An antibody binding this site has to cover greasy side chains while accommodating the carboxylates, amides and backbone groups around them. Burying hydrocarbon generally pays, but taking water from a polar group costs energy unless a new partner replaces it. The site, a mix of helix and loop, belongs to a GyrI-like small molecule binding domain-containing protein from Paenibacillus.

Target sequence: MLVQDHRKLLRQYYEMKSDSIEVLEIPALQFITMEGKSGLNWMGLPEEDGWPIPKIVNQLKRMTKENLGYPFRLMPPEYIWHEKLDERQWSFTRVMQIPEIVTFDMYEQARAYVCKKYKNIQAVPETKLVQMEQGICVQKLHHGYHKDSYKTFDEIKEYVHNNGFKIRGDRREILVNWCSPNPDRWTTIVRVPIERE

Starting antibody Fv: VH: EVQLLQSGAELVRPGALVKLSCKASGFTISDSLIHWVKQRPEQGLEWFGWIFPKRGLTIYDPKFQGKASITADTSSNTAYLQLSSLTSEDTAVYYCAGQHLDTRIMEYWGQGTSVTVSS VL: DVLMTQTPLSLPVSLGDQASISCRSSQSLVSSNGNNNLEWYLQKPGQSPKLLIYKTSNRFSGVPDRFSGSGSGTDFTLKISRVEAEDLGVYYCFQIANGSLTFGGGTKLEIK

In silico complex, binder last:
Amino acid sequence: MLVQDHRKLLRQYYEMKSDSIEVLEIPALQFITMEGKSGLNWMGLPEEDGWPIPKIVNQLKRMTKENLGYPFRLMPPEYIWHEKLDERQWSFTRVMQIPEIVTFDMYEQARAYVCKKYKNIQAVPETKLVQMEQGICVQKLHHGYHKDSYKTFDEIKEYVHNNGFKIRGDRREILVNWCSPNPDRWTTIVRVPIERE
Amino acid sequence: EVQLLQSGAELVRPGALVKLSCKASGFTISDSLIHWVKQRPEQGLEWFGWIFPKRGLTIYDPKFQGKASITADTSSNTAYLQLSSLTSEDTAVYYCAGQHLDTRIMEYWGQGTSVTVSS
Amino acid sequence: DVLMTQTPLSLPVSLGDQASISCRSSQSLVSSNGNNNLEWYLQKPGQSPKLLIYKTSNRFSGVPDRFSGSGSGTDFTLKISRVEAEDLGVYYCFQIANGSLTFGGGTKLEIK
């Protein structure tokens, strides 16, 4: 059975072919989330927490393959940045998109499995399964090191002001390609929910 | 009461296209899987695909890819099977079957639709 | 990619006999949590298939206790302790494993 790639199925939300600013409407999608507070590493990303969300999603992938014949690939990690708490700490939400074929009962079973298997990861019980509607957003593709993504966000803020919009919520960053051995090929979608003034 | 009601028998010529329907009542298909199963005369059951209507997600048995197209319309609570380039090998009864996502069983079955491909 | 082989293809019986139907898979059906996800369906003449057994040995609602399923890995059996007229028809095993969904070829239970 072919592995289902939701990055391709949701291409309009997870792929940008151009560096131009885009305005789009994003419907409710299903995610696993985990709130966090930490300092940032050298890349400008939160410090490591044992990667609880990918472990839960890998178990869900196994369950849907075995029970429904539906193998799927993990989606890119996402961050919703809330606020800088002090000179050393940020608050944020870690996010990963999952297929809507995953039910709450499947999620609970996968989380319980990961909790039992990885007792050294204290964050696993703190994850949530949510439906999240992003609504009308503006986004731009950022190239290179994630720590420089604030420059892309500044361009978005200027566009929003110049086009009669206002920011409605926290910025979201989707790490579309961050595993490449060449950092110049790293790409991040910087996305901001908006509304008309 | 849960039911899957399938469209009526079809008599078609080789090379034609046919679209079969499977209307659900007593449950909402958007949160279910709708399977399609083929049974040729005096032969066994062959599973060939399912749809998850909420997002139009489909899975096909590889040998039916290109032959079959499974779709759904959640507003009418109906799933569809389209068969193209019909040959005598497509003469069969076609069943739809419903599955709730949290079970792995095809719990509800339609009555079947007979398709006859005749030259 | 998973082949399901049922034996026998035809099983003639007298009413009241015990019947045994075999299903063998080309790959193990054991899931990551240890369950064997094999189902049995009965199709009576002129009818749609109906579920009898799920997860190898669990009877579906309304199925008489004369039906029992067993097995693990690649070898599975459906037994009927005393065959009744209502049990006649074609029995199919069905599996979901390794992303594959497959019926067995069927076993016809019929009167001698």
């Amino acid at each position: 059975m072919l592995v289902q790639d939701h990055r391709k199925l949701l291409r309009q939300y997870y792929e940008m072919k151009s560096d131009s600013i885009e305005v789009l409407e994003i419907p409710a999608l299903q995610f696993i989330t985990m709130e966090g507070k930490s300092g940032l590493n050298w890349m400008g990303l939160p410090e490591e927490d044992g990667w609880p969300i990918p472990k839960i999603v890998n178990q869900l992938k196994r369950m849907t393959k075995e029970n429904l014949g539906y193998p799927f690939r993990l989606m890119p990690p996402e961050y919703i940045w809330h606020e800088k708490l002090d000179e050393r700490q940020w608050s944020f939400t870690r996010v990963m998109q999952i297929p809507e074929i995953v039910t709450f009962d499947m999620y609970e079973q996968a989380r319980a499995y990961v909790c039992k298997k990885y007792k050294n990861i204290q964050a696993v019980p703190e994850t949530k399964l949510v439906q999240m509607e992003q609504g009308i957003c503006v986004q731009k593709l950022h190239h290179g090191y994630h720590k420089d993504s604030y420059k892309t966000f500044d361009e978005i803020k200027e566009y929003v002001h110049n086009n009669g919009f206002k920011i409605r919520g926290d910025r979201r960053e989707i790490l579309v390609n961050w595993c490449s051995p060449n950092p110049d090929r790293w790409t991040t979608i910087v996305r901001v929910p908006i509304e008309r003034e | 009461e849960v039911q899957l009601l399938q469209s009526g028998a079809e008599l078609v010529r080789p090379g034609a296209l046919v679209k079969l329907s499977c209307k659900a009542s007593g449950f909402t298909i958007s949160d279910s899987l709708i399977h399609w199963v083929k049974q040729r005369p005096e032969q066994g059951l062959e599973w060939f695909g399912w749809i998850f209507p909420k997002r139009g997600l489909t899975i096909y048995d590889p040998k039916f890819q290109g032959k079959a197209s499974i779709t759904a319309d959640t507003s009418s609570n109906t799933a569809y099977l389209q068969l193209s380039s019909l040959t005598s090998e497509d003469t069969a009864v076609y069943y739809c079957a419903g599955q709730h996502l949290d079970t792995r069983i095809m719990e509800y079955w339609g009555q079947g639709t007979s398709v006859t491909v005749s030259s | 990619d998973v082949l399901m082989t049922q034996t026998p293809l035809s099983l003639p019986v007298s009413l009241g006999d015990q019947a045994s139907i075999s299903c063998r898979s080309s790959q193990s059906l054991v899931s990551s949590n240890g369950n064997n996800n094999l189902e049995w369906y009965l199709q009576k003449p002129g009818q749609s298939p109906k579920l009898l057994i799920y997860k190898t040995s669990n009877r579906f609602s309304g199925v008489p206790d004369r039906f029992s399923g067993s097995g693990s890995g690649t070898d599975f059996t459906l037994k009927i302790s005393r065959v009744e007229a209502e049990d006649l028809g074609v029995y199919y095993c069905f599996q979901i494993a390794n992303g594959s969904l497959t019926f067995g070829g069927g076993t016809k239970l019929e009167i001698k």

All structures and changes in binding here are computed, and none is measured. Antibody residues carry HC or LC for heavy or light chain, numbered sequentially along each; unprefixed residues are the target's. Each round edits the incumbent, the best design so far, and is judged against it.

At the start, HC W50 in CDR-H2 lies against L68, Y70 and I101 and hydrogen bonds to the L68 backbone. CDR-H3 reaches N67, I101 and T103, while CDR-L1 holds E66.

Round 1, HC L101->I + HC R104->L + LC S100->Y, is predicted to bind far worse. In CDR-H3, HC L101 rests on I101 and T103, and HC R104 on N67; LC S100 only grazes M1. The variant has no reliable pose, so we cannot tell whether altered branching, lost charge or added bulk is responsible.

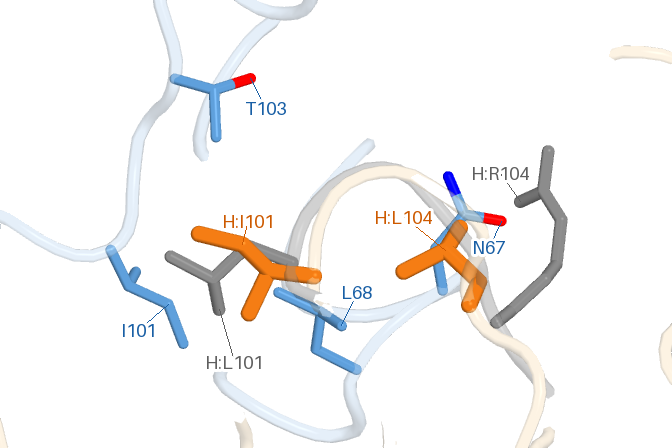
HC L101->I + HC R104->L near N67, L68, I101 and T103, with old side chains gray, new ones orange and target residues blue. Each close-up shows one of several predicted models, with close polar atoms joined by dashes; the description keeps to bonds found in a majority of the models.

Round 2, HC D102->S + LC S32->N + LC G99->Y, is strongly disfavored by the calculation. The edits disturb two hydrogen-bonding positions, HC D102 at T103 and LC S32 at E66, and put a ring where a CDR-L3 glycine skims M1, K65 and G69. Any could matter, and no dependable complex emerges to separate them.

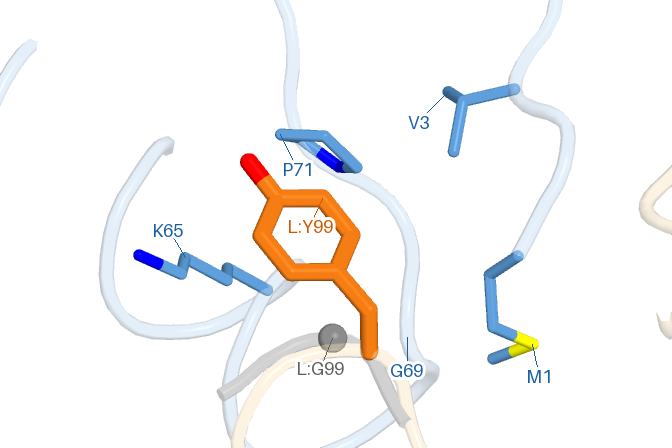
LC G99->Y beside M1, K65 and G69.

In round 3, HC W50->I + HC K54->N, the predicted effect is large and negative, with the pose unresolved. HC K54 scarcely reaches E100, making the tryptophan the likelier loss: isoleucine is hydrophobic, but has neither the indole's broad face nor its hydrogen-bond donor.

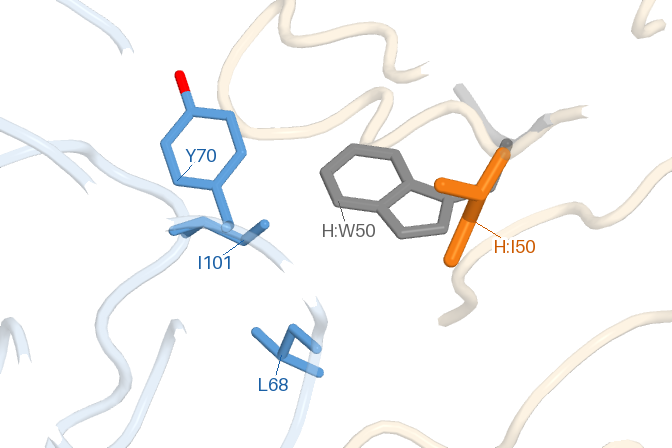
HC W50->I near L68, Y70 and I101, with the variant laid onto the earlier design's pose.

Round 4, HC W50->V + LC L101->Y, is far inferior by the score. Valine is smaller still, while tyrosine enlarges a CDR-L3 residue at the fringe of M1, L68 and G69. Placement is again uncertain. The two rounds together suggest that a small aliphatic cannot replace HC W50, though neither isolates it.

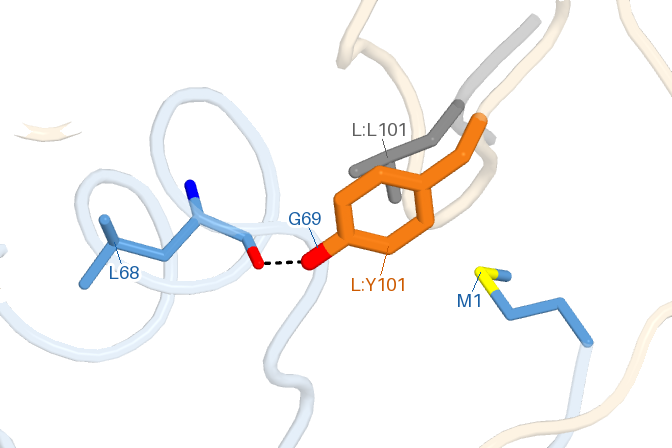
LC L101->Y beside M1, L68 and G69.

Round 5, HC F52->Y + HC R55->W + LC S31->Y, is predicted to bind worse. HC Y52 keeps its contacts with E100 and I101 and adds a hydrogen bond to the E100 backbone. HC W55 exchanges arginine's salt bridge to E100 and hydrogen bond to the A28 backbone for contact with L10, L29 and E100. HC K54 takes over the salt bridge, and LC Y31 leans on E66. These apparent gains do not explain the decline.

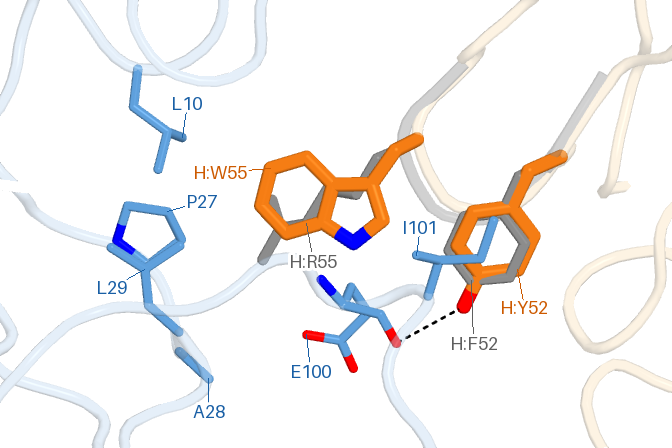
HC R55->W + HC F52->Y among L10, A28, L29, E100 and I101.

For round 6, HC R55->L + HC L57->W, the predicted effect is strongly negative. Leucine cannot make arginine's polar bonds, and tryptophan is much larger than the leucine that sits against H6 and Y70. Crowding in CDR-H2 is plausible, but there is no trustworthy pose to check.

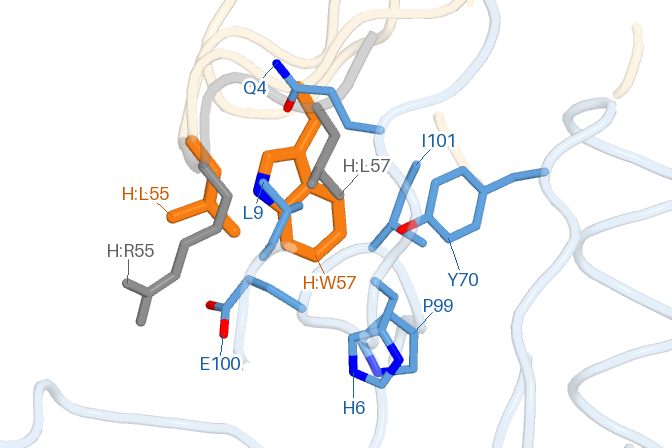
HC L57->W + HC R55->L near H6, L9, Y70 and E100.

Round 7, HC R55->T + HC Q99->R, is favored by the calculation and becomes the incumbent. HC T55 still touches E100, without the salt bridge or the bond to A28, so neither appears essential. HC Q99 brushes N67 and L68, whereas its replacement makes no lasting contact. Elsewhere, HC L57 leaves H6, HC I59 moves from Q4 to V3, HC Y60 forms a backbone hydrogen bond with L2, and HC Q65 also meets L2. The fit at the target's N-terminus may help, although round 5 shows much of the same shift without benefit.

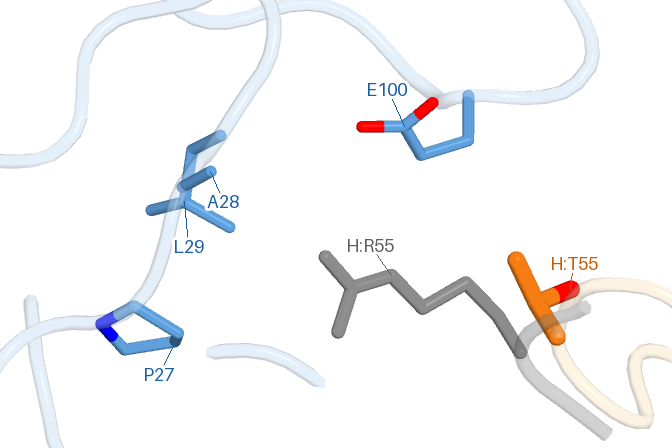
HC R55->T near A28, L29 and E100.

Round 8, HC L57->E + LC S31->I + LC N33->D, is predicted to bind better, and all three edits carry forward. Where leucine only touches Y70, HC E57 hydrogen bonds to it and also lies against L9. Glutamate plausibly suits this spot because it offers both methylenes for packing and an acceptor for the phenol. LC I31 keeps contact with E66, and LC D33 stays off the target. HC R104 gains a hydrogen bond to Q109, while HC W50 loses packing on L68 and I101, and HC I59 on Y70. The credit belongs to the set.

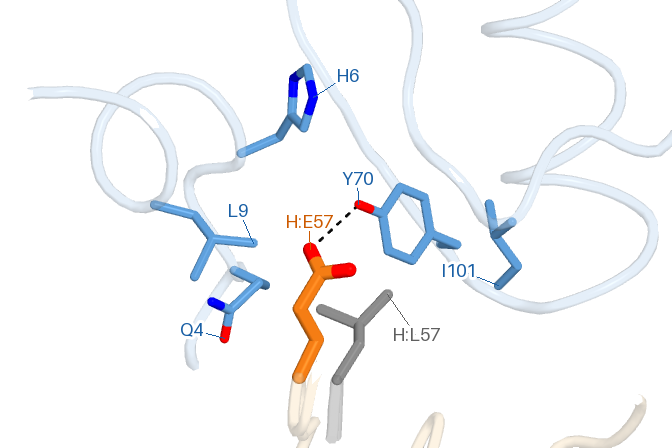
HC L57->E near H6, L9 and Y70.

Round 9, HC I59->L + HC D102->F + LC G99->Y, is heavily disfavored by the calculation. HC L59 retains M1, HC F102 turns a marginal contact into packing on T103, and LC Y99 presses on K65. Two hydrogen bonds disappear, from HC W50 to the L68 backbone and from LC S32 to Q59. The new rings may displace the antibody; LC G99->Y also features in round 2, which makes it a suspect.

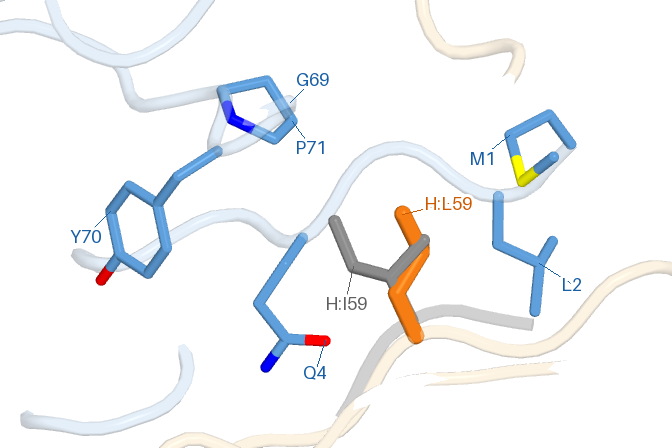
HC I59->L near M1, L2, Q4 and Y70.

Round 10, HC R104->Q + LC I31->L + LC A97->P, is about level by the score, so the incumbent stays. HC Q104 gives up arginine's salt bridge with D105 and hydrogen bond to Q109, keeping N67 and adding L68. LC L31 and LC P97 both rest on E66, and LC K55 gains a hydrogen bond to N67. The two bonds lost in round 9 vanish here too, so their loss alone probably does not explain that round.

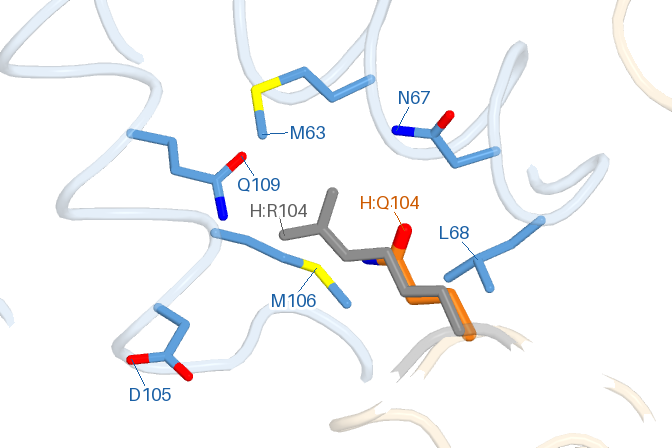
HC R104->Q near N67, L68, D105 and Q109.

In round 11, HC I29->F + HC R104->Q + LC N35->S, the predicted effect is positive, and this design takes over. HC Q104 again keeps N67 and forfeits the bonds to D105 and Q109. HC W50 recovers its contact with I101, although HC D102 now sits near the like charge of D105. The edited CDR-H1 and CDR-L1 positions have no steady target contact before or after, so they may act through loop shape. Since the glutamine also appears in a neutral round, it seems tolerated but cannot claim the gain.

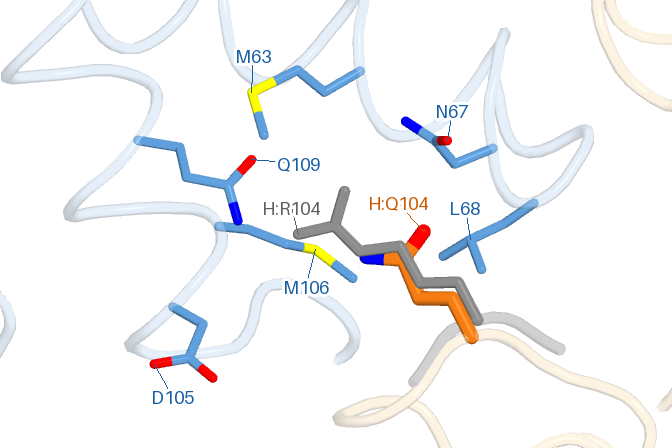
HC R104->Q beside N67, D105 and Q109.

Round 12, LC S32->G + LC N37->D + LC I96->F, is predicted to bind much worse, and yields no credible pose. Glycine removes the hydroxyl from a residue bonded to Q59 and E66. LC N37 hydrogen bonds to the E66 backbone; aspartate lacks its amide donor and brings negative charge toward a glutamate. Phenylalanine adds bulk against N67 and L68. Each is a plausible liability.

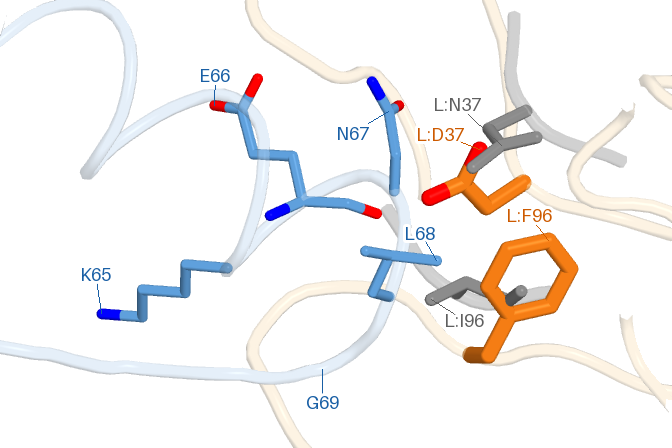
LC I96->F + LC N37->D near E66, N67 and L68.

By the score, round 13, HC L33->H + HC T55->L + LC N37->G, is far inferior. Histidine puts a polar ring where CDR-H1 covers L68 and I101, leucine replaces the small polar residue beside E100, and glycine deletes the amide bonded to E66. With the pose in doubt, the blame cannot be divided.

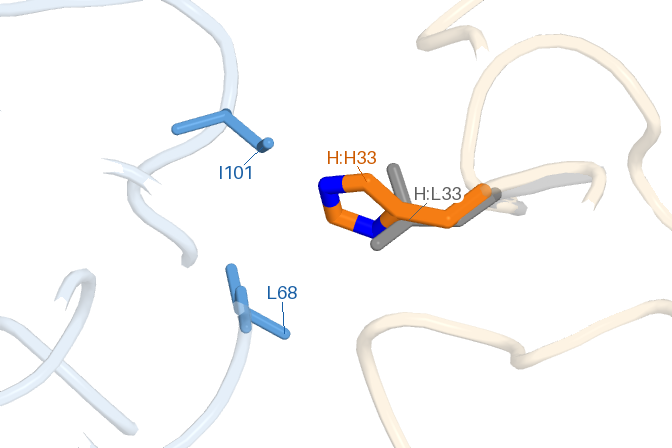
HC L33->H near L68 and I101, with the variant laid onto the earlier design's pose.

Round 14, LC N37->F + LC A97->G, is strongly disfavored by the calculation. LC F37 lies against N67 but loses the hydrogen bond to the E66 backbone. LC G97 remains peripheral, and HC Q65 lets go of L2. All three replacements of LC N37 lack the amide and accompany large predicted losses, which implicates that bond without isolating it.

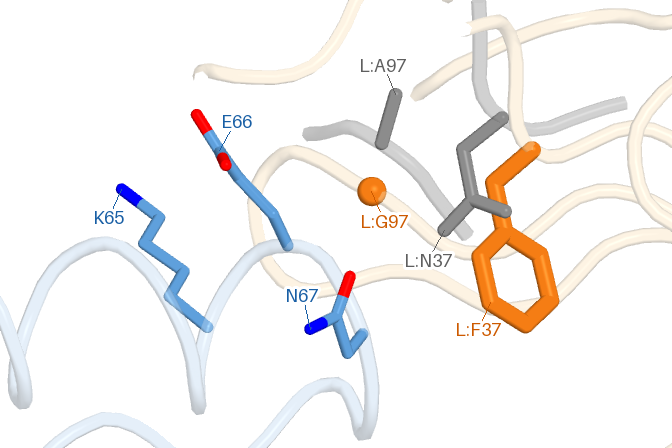
LC N37->F + LC A97->G near K65, E66 and N67.

The best design overall comes from round 11 and is predicted to bind far better than the start. It carries HC I29->F + HC R55->T + HC L57->E + HC Q99->R + HC R104->Q + LC S31->I + LC N33->D + LC N35->S.

Final antibody Fv: VH: EVQLLQSGAELVRPGALVKLSCKASGFTFSDSLIHWVKQRPEQGLEWFGWIFPKTGETIYDPKFQGKASITADTSSNTAYLQLSSLTSEDTAVYYCAGRHLDTQIMEYWGQGTSVTVSS VL: DVLMTQTPLSLPVSLGDQASISCRSSQSLVISDGSNNLEWYLQKPGQSPKLLIYKTSNRFSGVPDRFSGSGSGTDFTLKISRVEAEDLGVYYCFQIANGSLTFGGGTKLEIK

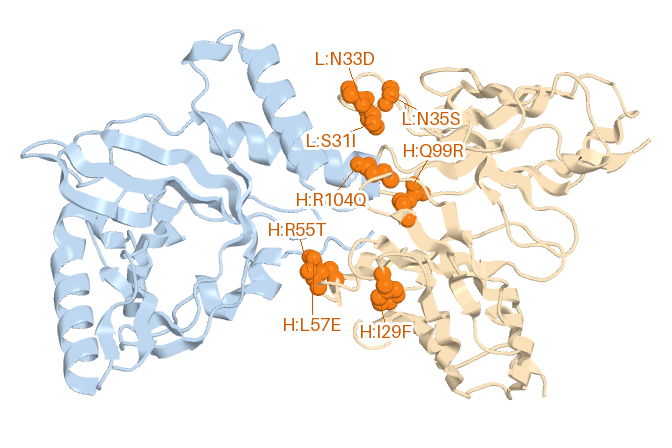
The whole final complex, with the target pale blue, the antibody pale orange and side chains that differ from the start as orange spheres.

The predictions favor hydrophobic cover for L68, Y70 and I101, centered on the indole of HC W50 and supported by HC L33, HC F52, HC L101 and LC I96. They favor compact hydrogen-bond donors, LC S32 and LC N37, at E66, and a glutamate at HC 57 facing Y70. HC W47 and HC I59 cover M1. Salt bridges to E100 and D105 appear dispensable, with threonine at HC 55 and glutamine at HC 104 serving instead. Because the edits come in groups, the cautions are inferences too: avoid shrinking HC W50, removing the donors at E66, placing larger hydrophobes at HC 55 or HC 57, and crowding CDR-L3 with aromatic rings.